Mutating an antibody Fv against a glutaredoxin domain-containing protein

The target, a glutaredoxin domain-containing protein: MKKVTIYSTPTCGYCKIAKQFFKDKGIDFTEIDVTTDLAGRQALEQKIGRITGVPVITIDEEAVVGFDQAHIAKMLGI

The starting Fv, with heavy (HC) and light (LC) chains each numbered sequentially: VH: QVQLVQSGAEVKKPGASVKVSCKASGYTSTSFVINWMRQAPGQGLEWMGWIFTDFNMTTYADKFQGRVTFTLDTSISTAYMELSRLRSDDTAVYYCARGDPNSSSGQLTKWGQGTLVTVSS VL: DVVMTQSPLSLPVTLGQPASISCRSSQSLDDGIVPSHLHWYLQKPGQSPQLLIYLVDERAWGVPDRFSGSGSGTDFTLKISRVEAEDVGVYYCMQDEDMQGTFGQGTKLEIK

The two are predicted to dock like this:
Amino acid sequence: MKKVTIYSTPTCGYCKIAKQFFKDKGIDFTEIDVTTDLAGRQALEQKIGRITGVPVITIDEEAVVGFDQAHIAKMLGI
Amino acid sequence: QVQLVQSGAEVKKPGASVKVSCKASGYTSTSFVINWMRQAPGQGLEWMGWIFTDFNMTTYADKFQGRVTFTLDTSISTAYMELSRLRSDDTAVYYCARGDPNSSSGQLTKWGQGTLVTVSS
Amino acid sequence: DVVMTQSPLSLPVTLGQPASISCRSSQSLDDGIVPSHLHWYLQKPGQSPQLLIYLVDERAWGVPDRFSGSGSGTDFTLKISRVEAEDVGVYYCMQDEDMQGTFGQGTKLEIK
């Protein structure tokens, strides 16, 4: 099973859409709030550099900035 | 080329409804986030809400709650806005707009040409 | 219920001179991590609005570098370093935090 993580903030509208997409497709995911989870934020910054926006969705070791639904669905085989 | 093409101008009487279409072309995704705005003559832009079609998720600005409905037909890449119980102060140009499909935020990079709806008694 | 307030609402400018437009939100748009969802649009006479600046300070594709955005918290600014005739129109700031959009009232820029 591929590991899905969504990096979000409490006020991120597209983050809410992305989470609903995963729920609708039956994809388990972990959510990390980058405003409160310092370790999670730092791990993401090491992977992608400066965080320019949310959501950032990681699927195993690969990161997608923004909710690129078509790309994410392809990466997940759905 | 990404384009949003809206339906033509409408003239309506108070109490009627209007349904404006917004057809997207040049996009490969069937999932869309479409925002709707309006602009009364000589006035500023007013946000009405948005629709994301994959889950029939909508948000309506409080002012329009209960009078506006957004729908989408993904088979023809067309969004619709229906406003009911029209009043004369609903006379405006109505716009649809969407962002880049892989945007991380809601900035509106493509706008339709606008649809004038005139409500007159 | 975020209210966006622009000033000035009318901005006559001499060709070639700088212009500055202020946008204030009724509550902070900062979370300390990601850029605020604060955008600027230009509506030229007879046209649909077009994106000018997004996420406070990013120029949209094709926008000249004489346009710049800045700000944080509740206070945001659009600057035009040298106004050209093609810059005439109405400028709107807009926020879309928490899936709720709000436009400012607009600033009409004219050449005097």
């Amino acid at each position: 099973m591929k590991k899905v993580t969504i990096y979000s903030t409490p006020t991120c509208g597209y983050c809410k859409i992305a989470k609903q997409f995963f729920k609708d497709k039956g994809i388990d995911f972990t959510e990390i709030d980058v405003t409160t989870d310092l370790a999670g934020r730092q791990a993401l910054e090491q992977k992608i550099g400066r965080i320019t926006g949310v959501p950032v969705i990681t699927i195993d070791e690969e990161a997608v900035v923004g909710f690129d639904q078509a790309h994410i669905a392809k990466m997940l085989g759905i | 080329q990404v384009q949003l093409v809206q339906s033509g101008a409408e003239v309506k009487k108070p109490g009627a409804s209007v349904k404006v279409s917004c057809k997207a072309s040049g996009y490969t995704s069937t999932s869309f986030v479409i925002n709707w705005m309006r602009q009364a003559p000589g006035q500023g832009l007013e946000w009405m809400g948005w629709i994301f079609t994959d889950f029939n998720m909508t948000t309506y600005a409080d002012k329009f709650q209960g009078r506006v409905t957004f729908t989408l037909d993904t088979s023809i890449s067309t969004a619709y806005m229906e406003l009911s119980r029209l009043r004369s102060d609903d006379t405006a140009v109505y716009y649809c707009a969407r962002g880049d499909p892989n945007s991380s935020s809601g900035q509106l990079t493509k706008w339709g040409q606008g649809t004038l709806v005139t409500v007159s008694s | 219920d975020v209210v966006m307030t622009q000033s000035p609402l009318s901005l006559p400018v001499t060709l070639g001179q700088p212009a500055s437009i202020s946008c204030r939100s009724s509550q902070s748009l900062d979370d300390g991590i990601v850029p605020s969802h604060l955008h600027w649009y230009l509506q030229k006479p007879g046209q649909s609005p077009q994106l000018l600046i997004y996420l406070v300070d990013e120029r949209a594709w094709g926008v000249p570098d004489r346009f710049s955005g800045s700000g944080s918290g509740t206070d945001f600014t659009l600057k035009i370093s040298r106004v050209e005739a093609e810059d005439v129109g109405v400028y709107y700031c807009m926020q879309d935090e928490d899936m709720q959009g709000t436009f400012g009232q607009g600033t009409k820029l004219e050449i005097k």

All structures and binding effects described here came from computation rather than experiment.

The first step combined HC Ser105Tyr with LC Met99Trp. The serine grazed target Tyr14, while the methionine lay against target Gly13, Lys16 and Ile17. The pair ranked worse than the start, which remained the working design. No reliable pose emerged. The larger rings may have crowded the interface, but neither could be blamed alone.

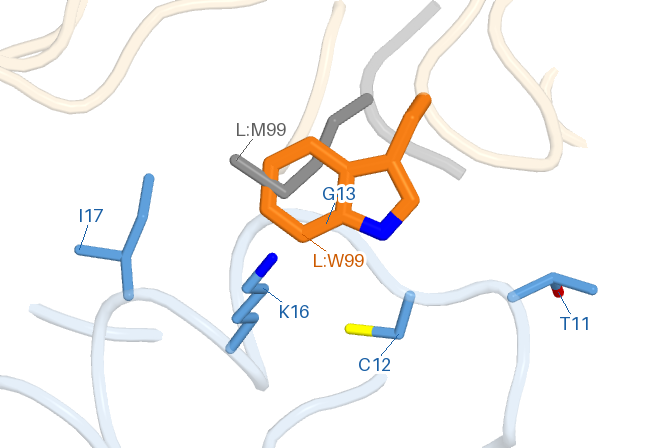
LC Met99Trp near target Gly13, Lys16 and Ile17, with the old side chain gray, the new one orange and target residues blue. Throughout, dashed lines are the polar contacts of just the one model drawn; the description keeps to bonds found in a majority of the models.

HC Ser103Asp put a negative charge on a CDR-H3 residue that lightly touched target Gly66 and Phe67. Predicted binding was weaker, and serine stayed. The pose was uncertain, so repulsion from nearby target Asp68 was only a possible explanation.

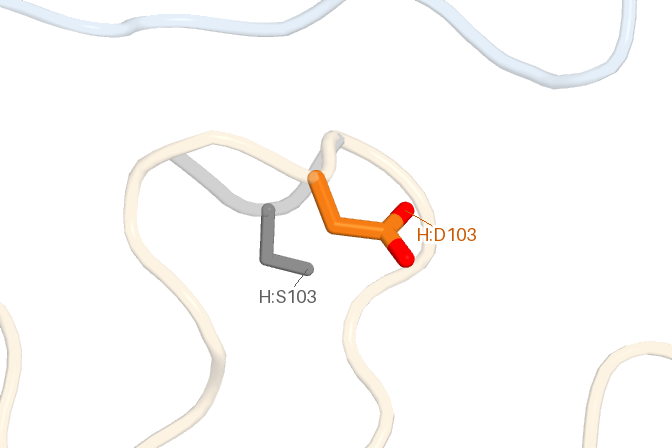
The site of HC Ser103Asp, with no target residue close enough to draw.

Next door, HC Asn102Arg replaced an amide that rested against target Asp68. This variant ranked higher and became the working design. Arginine kept that contact, and its positive charge probably suited the aspartate, although no salt bridge appeared. Elsewhere, HC Pro101 gained packing against target Phe67, LC Met99 traded target Lys16 for Tyr14, and LC Val34 lost its packing against target Val54.

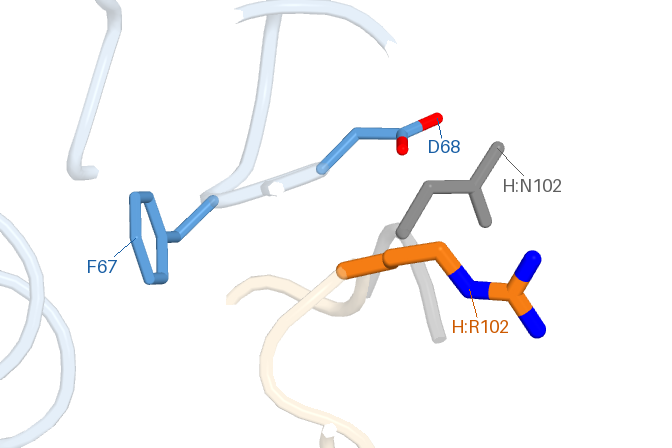
HC Asn102Arg beside target Phe67 and Asp68.

LC Asp96Asn removed the charge from a CDR-L3 residue with no consistent target contact. Predicted affinity was far lower, and the mutation was dropped. The complex could not be modelled with confidence; perhaps the aspartate helped shape its loop from within the antibody.

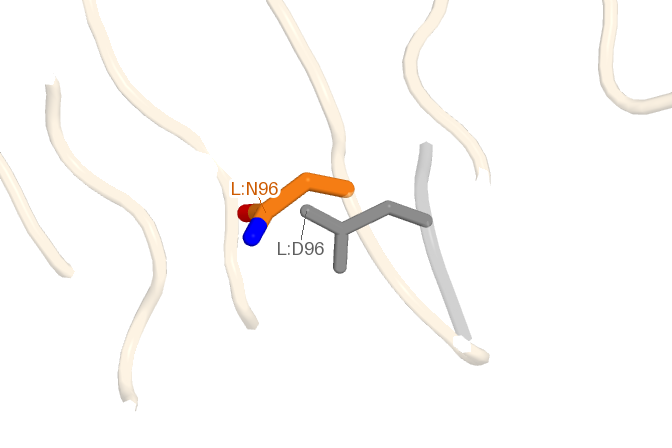
The site of LC Asp96Asn, with no target residue within drawing range.

HC Ser105Pro returned to the serine at the edge of target Tyr14. It ranked far worse and was discarded. There was no dependable pose to inspect, but proline restricts the backbone and lacks an amide hydrogen, so it may have distorted CDR-H3.

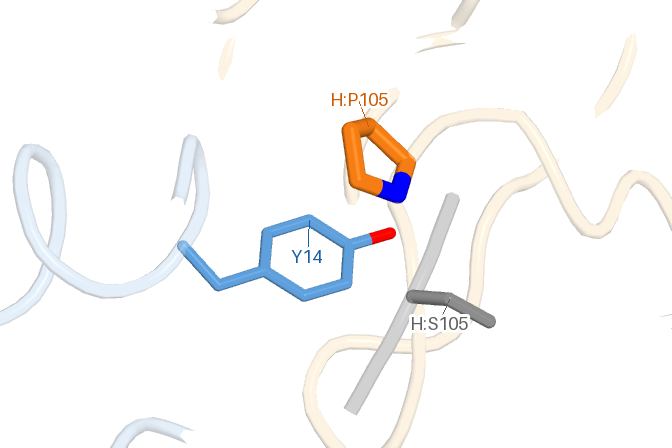
HC Ser105Pro laid onto the earlier design's pose, near target Tyr14.

LC Met99Gly removed a side chain that now sat against target Gly13 and Tyr14. The result ranked lower, so methionine remained. Glycine only brushed target Thr11 and Lys16. LC Asp98 lost its packing and backbone hydrogen bond with target Thr11, although LC Glu97 gained a backbone bond there, and HC Pro101 lost its packing against target Phe67. A nonpolar side chain probably both covered the target helix and steadied CDR-L3.

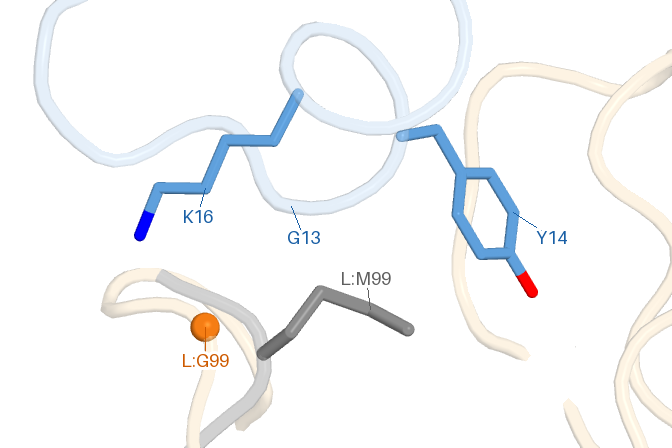
LC Met99Gly with target Gly13, Tyr14 and Lys16.

The next step paired HC Val33Thr with LC Ile33Val. The HC valine packed against target Tyr14, and the LC isoleucine against target Val34, Thr35, Arg41 and Ile51. Predicted binding was stronger, and both mutations entered the working design. The shorter LC Val33 kept the same partners, while HC Thr33 only skimmed target Tyr14 and Ile17. These contacts did not explain the gain, and neither mutation was tested alone.

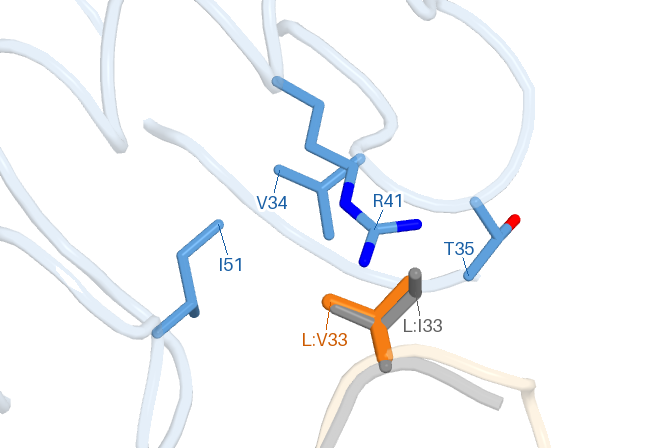
LC Ile33Val among target Val34, Thr35, Arg41 and Ile51.

In CDR-H2, HC Phe52Tyr added a hydroxyl to a ring lying against target Ile17. The mutation raised predicted affinity and was carried forward. Tyrosine preserved the packing and formed a hydrogen bond to target Gln69. The likely benefit was reaching a polar partner without giving up a hydrophobic one.

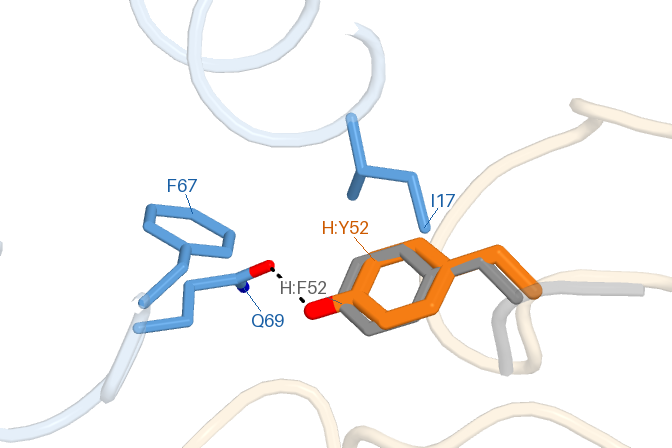
HC Phe52Tyr with target Ile17, Phe67 and Gln69.

HC Phe55Leu replaced a ring that covered Ile17, Gln20 and Phe21 on the target helix. The ranking was about the same, and phenylalanine was retained. Leucine still packed against target Gln20 and Phe21, while LC Met99 shifted from target Tyr14 to Lys16. A smaller hydrophobic side chain was apparently enough here.

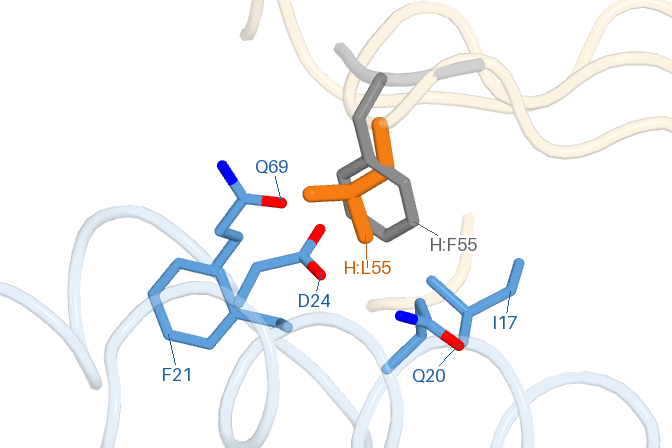
HC Phe55Leu facing target Ile17, Gln20, Phe21 and Asp24.

In CDR-L1, LC Val34Asp put a carboxylate where valine met target Gly53 and Val54. Predicted binding weakened, so valine stayed. Aspartate made only glancing contact with target Thr52, Gly53 and Val54. This uncharged loop probably offered little to repay the cost of stripping water from a charge.

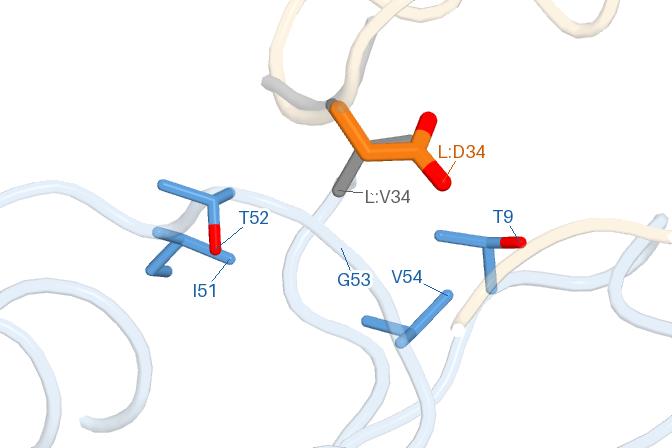
LC Val34Asp beside target Thr52, Gly53 and Val54.

HC Trp50Arg exchanged an indole resting on target Ile17 for a flexible, positive side chain. The variant ranked far lower and was set aside. Its placement on the target was uncertain, but arginine was presumably a poor substitute for a broad nonpolar surface against isoleucine.

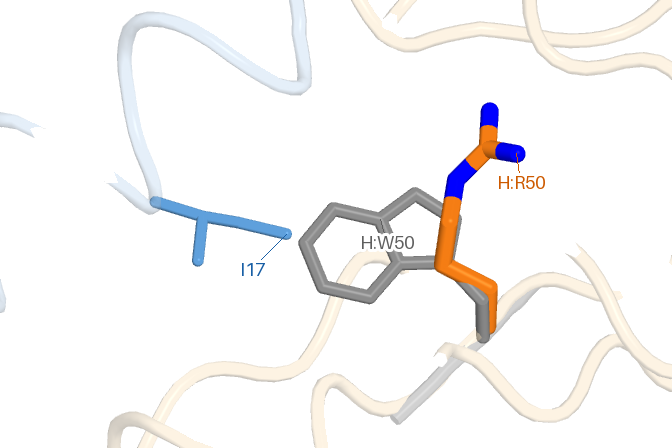
HC Trp50Arg laid onto the earlier design's pose, near target Ile17.

HC Gly99Val added a branched side chain at the base of CDR-H3, where glycine just reached target Tyr14. Predicted affinity fell sharply, and glycine was kept. Valine did pack against target Tyr14, but HC Asp100 lost its backbone hydrogen bond to that residue. HC Pro101 also lost its packing there and its backbone bond with target Phe67. The added bulk seemed to displace the loop, costing more than the new contact supplied.

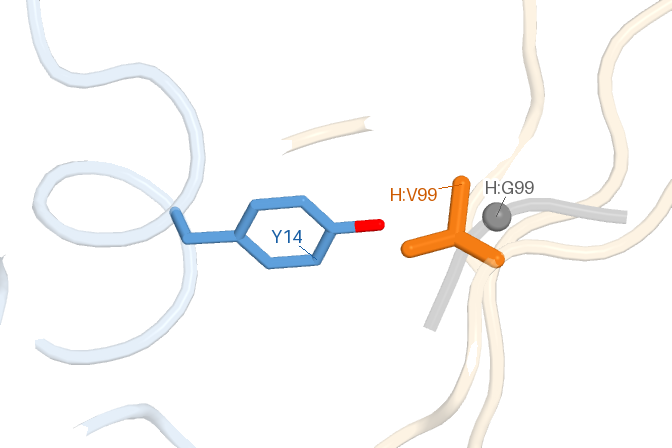
HC Gly99Val next to target Tyr14.

HC Asp54Gly removed a side chain from a residue that packed against target Gln69 and hydrogen-bonded to it. Predicted binding was essentially unchanged, and the working design kept aspartate. Glycine scarcely met Gln69, while HC Tyr52 gained packing against target Phe67. Either that compensated, or the original bond contributed little.

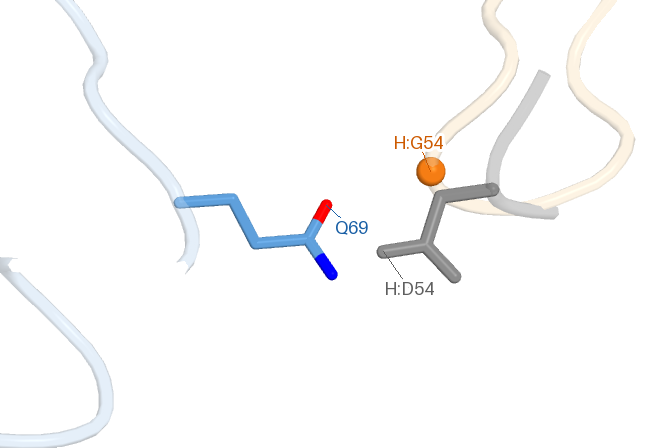
HC Asp54Gly next to target Gln69.

LC Met99Leu placed a branched hydrophobic residue where methionine contacted target Gly13 and Tyr14. It ranked better and joined the working design. Leucine held both contacts, and neighbouring LC Asp98 gained packing against target Lys16. Being less flexible, leucine may have filled the same space at a smaller cost in freedom of movement.

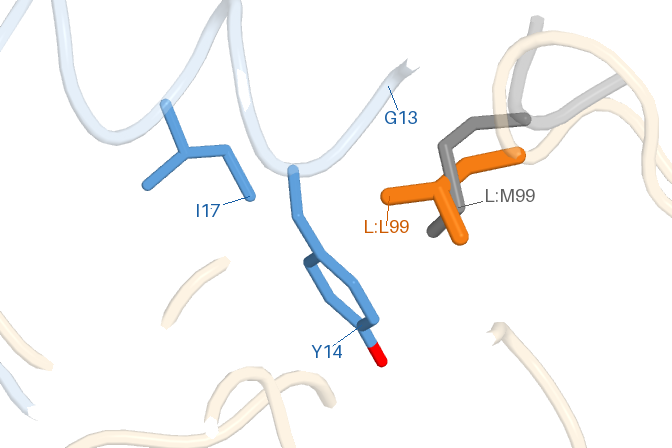
LC Met99Leu with target Gly13, Tyr14 and Ile17.

HC Trp50Phe tried a smaller aromatic ring in place of the indole against target Ile17. Predicted binding was much weaker, and tryptophan stayed. Phenylalanine made no lasting target contact. HC Tyr52 gained packing against target Phe67, but HC Pro101 lost its own; HC Ser31 also lost its packing against target Gln69, and HC Asp100 its backbone bond to target Tyr14. Together with the arginine result, this suggested that the full indole was needed to reach Ile17 and seat the surrounding loops.

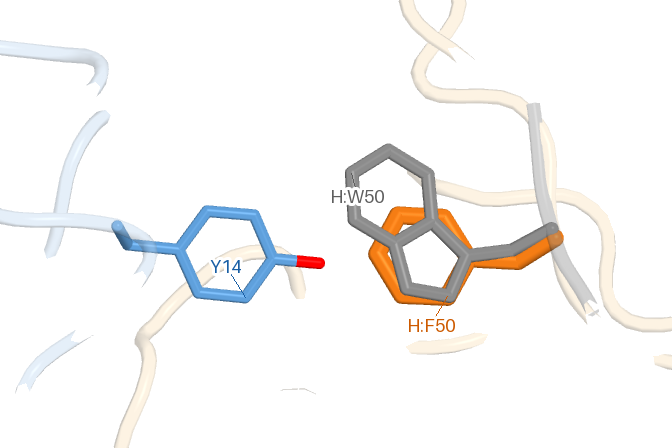
HC Trp50Phe near target Tyr14, with the old binder laid onto the new pose.

LC Leu99Tyr introduced a large ring with a polar tip where leucine lay against target Gly13 and Tyr14. The variant ranked lower, leaving leucine in place. Tyrosine hydrogen-bonded to the backbone of target Cys12 and packed against Cys12, Gly13 and Lys16. However, LC Asp98 lost its salt bridge and packing with target Lys16, and LC Val34 its packing against target Val54. The ring probably disrupted better interactions than it made.

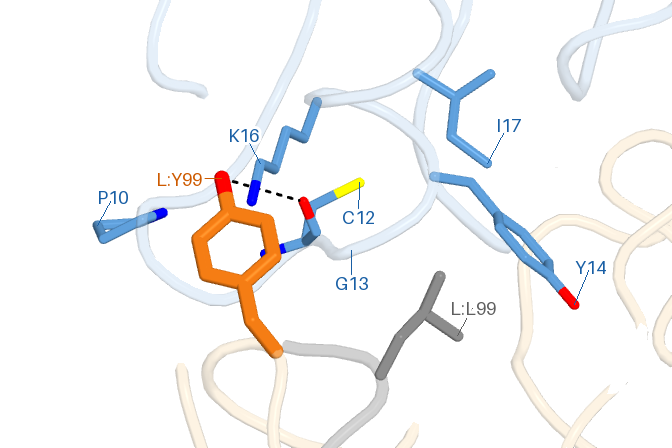
LC Leu99Tyr among target Cys12, Gly13, Tyr14 and Lys16.

The best design overall carried HC Val33Thr, Phe52Tyr and Asn102Arg, together with LC Ile33Val and Met99Leu. It ranked far higher than the start, and its interface was predicted with confidence.

Its sequence: VH: QVQLVQSGAEVKKPGASVKVSCKASGYTSTSFTINWMRQAPGQGLEWMGWIYTDFNMTTYADKFQGRVTFTLDTSISTAYMELSRLRSDDTAVYYCARGDPRSSSGQLTKWGQGTLVTVSS VL: DVVMTQSPLSLPVTLGQPASISCRSSQSLDDGVVPSHLHWYLQKPGQSPQLLIYLVDERAWGVPDRFSGSGSGTDFTLKISRVEAEDVGVYYCMQDEDLQGTFGQGTKLEIK

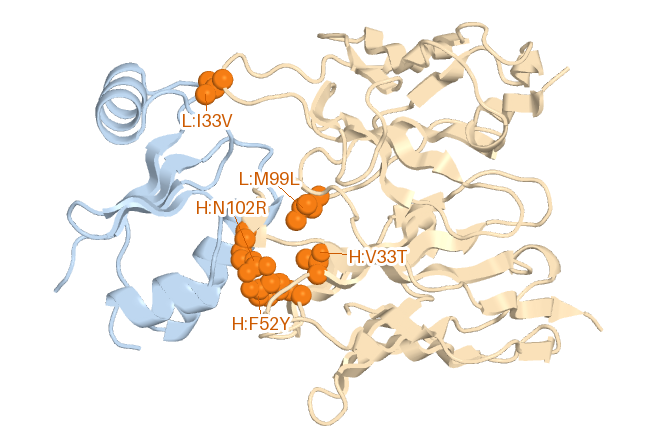
The final complex, with the target pale blue, the binder pale orange and side chains that differ from the start as orange spheres.

Against this target, the predictions favored hydrophobic cover for the helix bearing Gly13, Tyr14, Ile17 and Phe21. That meant tryptophan at HC 50, phenylalanine or leucine at HC 55, and a medium-sized aliphatic residue at LC 99, where leucine did best. Tyrosine at HC 52 joined this packing to a hydrogen bond with target Gln69. Around that core, they favored arginine at HC 102 beside target Asp68, and valines at LC 33 and 34 against the target's loops, although LC Val33 was tested only alongside HC Thr33.

The higher-ranking designs also preserved the CDR-H3 backbone bonds to target Tyr14 and Phe67, and the hold of LC Asp98 on target Thr11 and Lys16. The predictions disfavored bulk at HC 99, proline at HC 105, aspartate at HC 103 or LC 34, and glycine or tyrosine at LC 99. They also argued against replacing HC Trp50 or neutralizing LC Asp96, even though the latter had no steady contact with the target.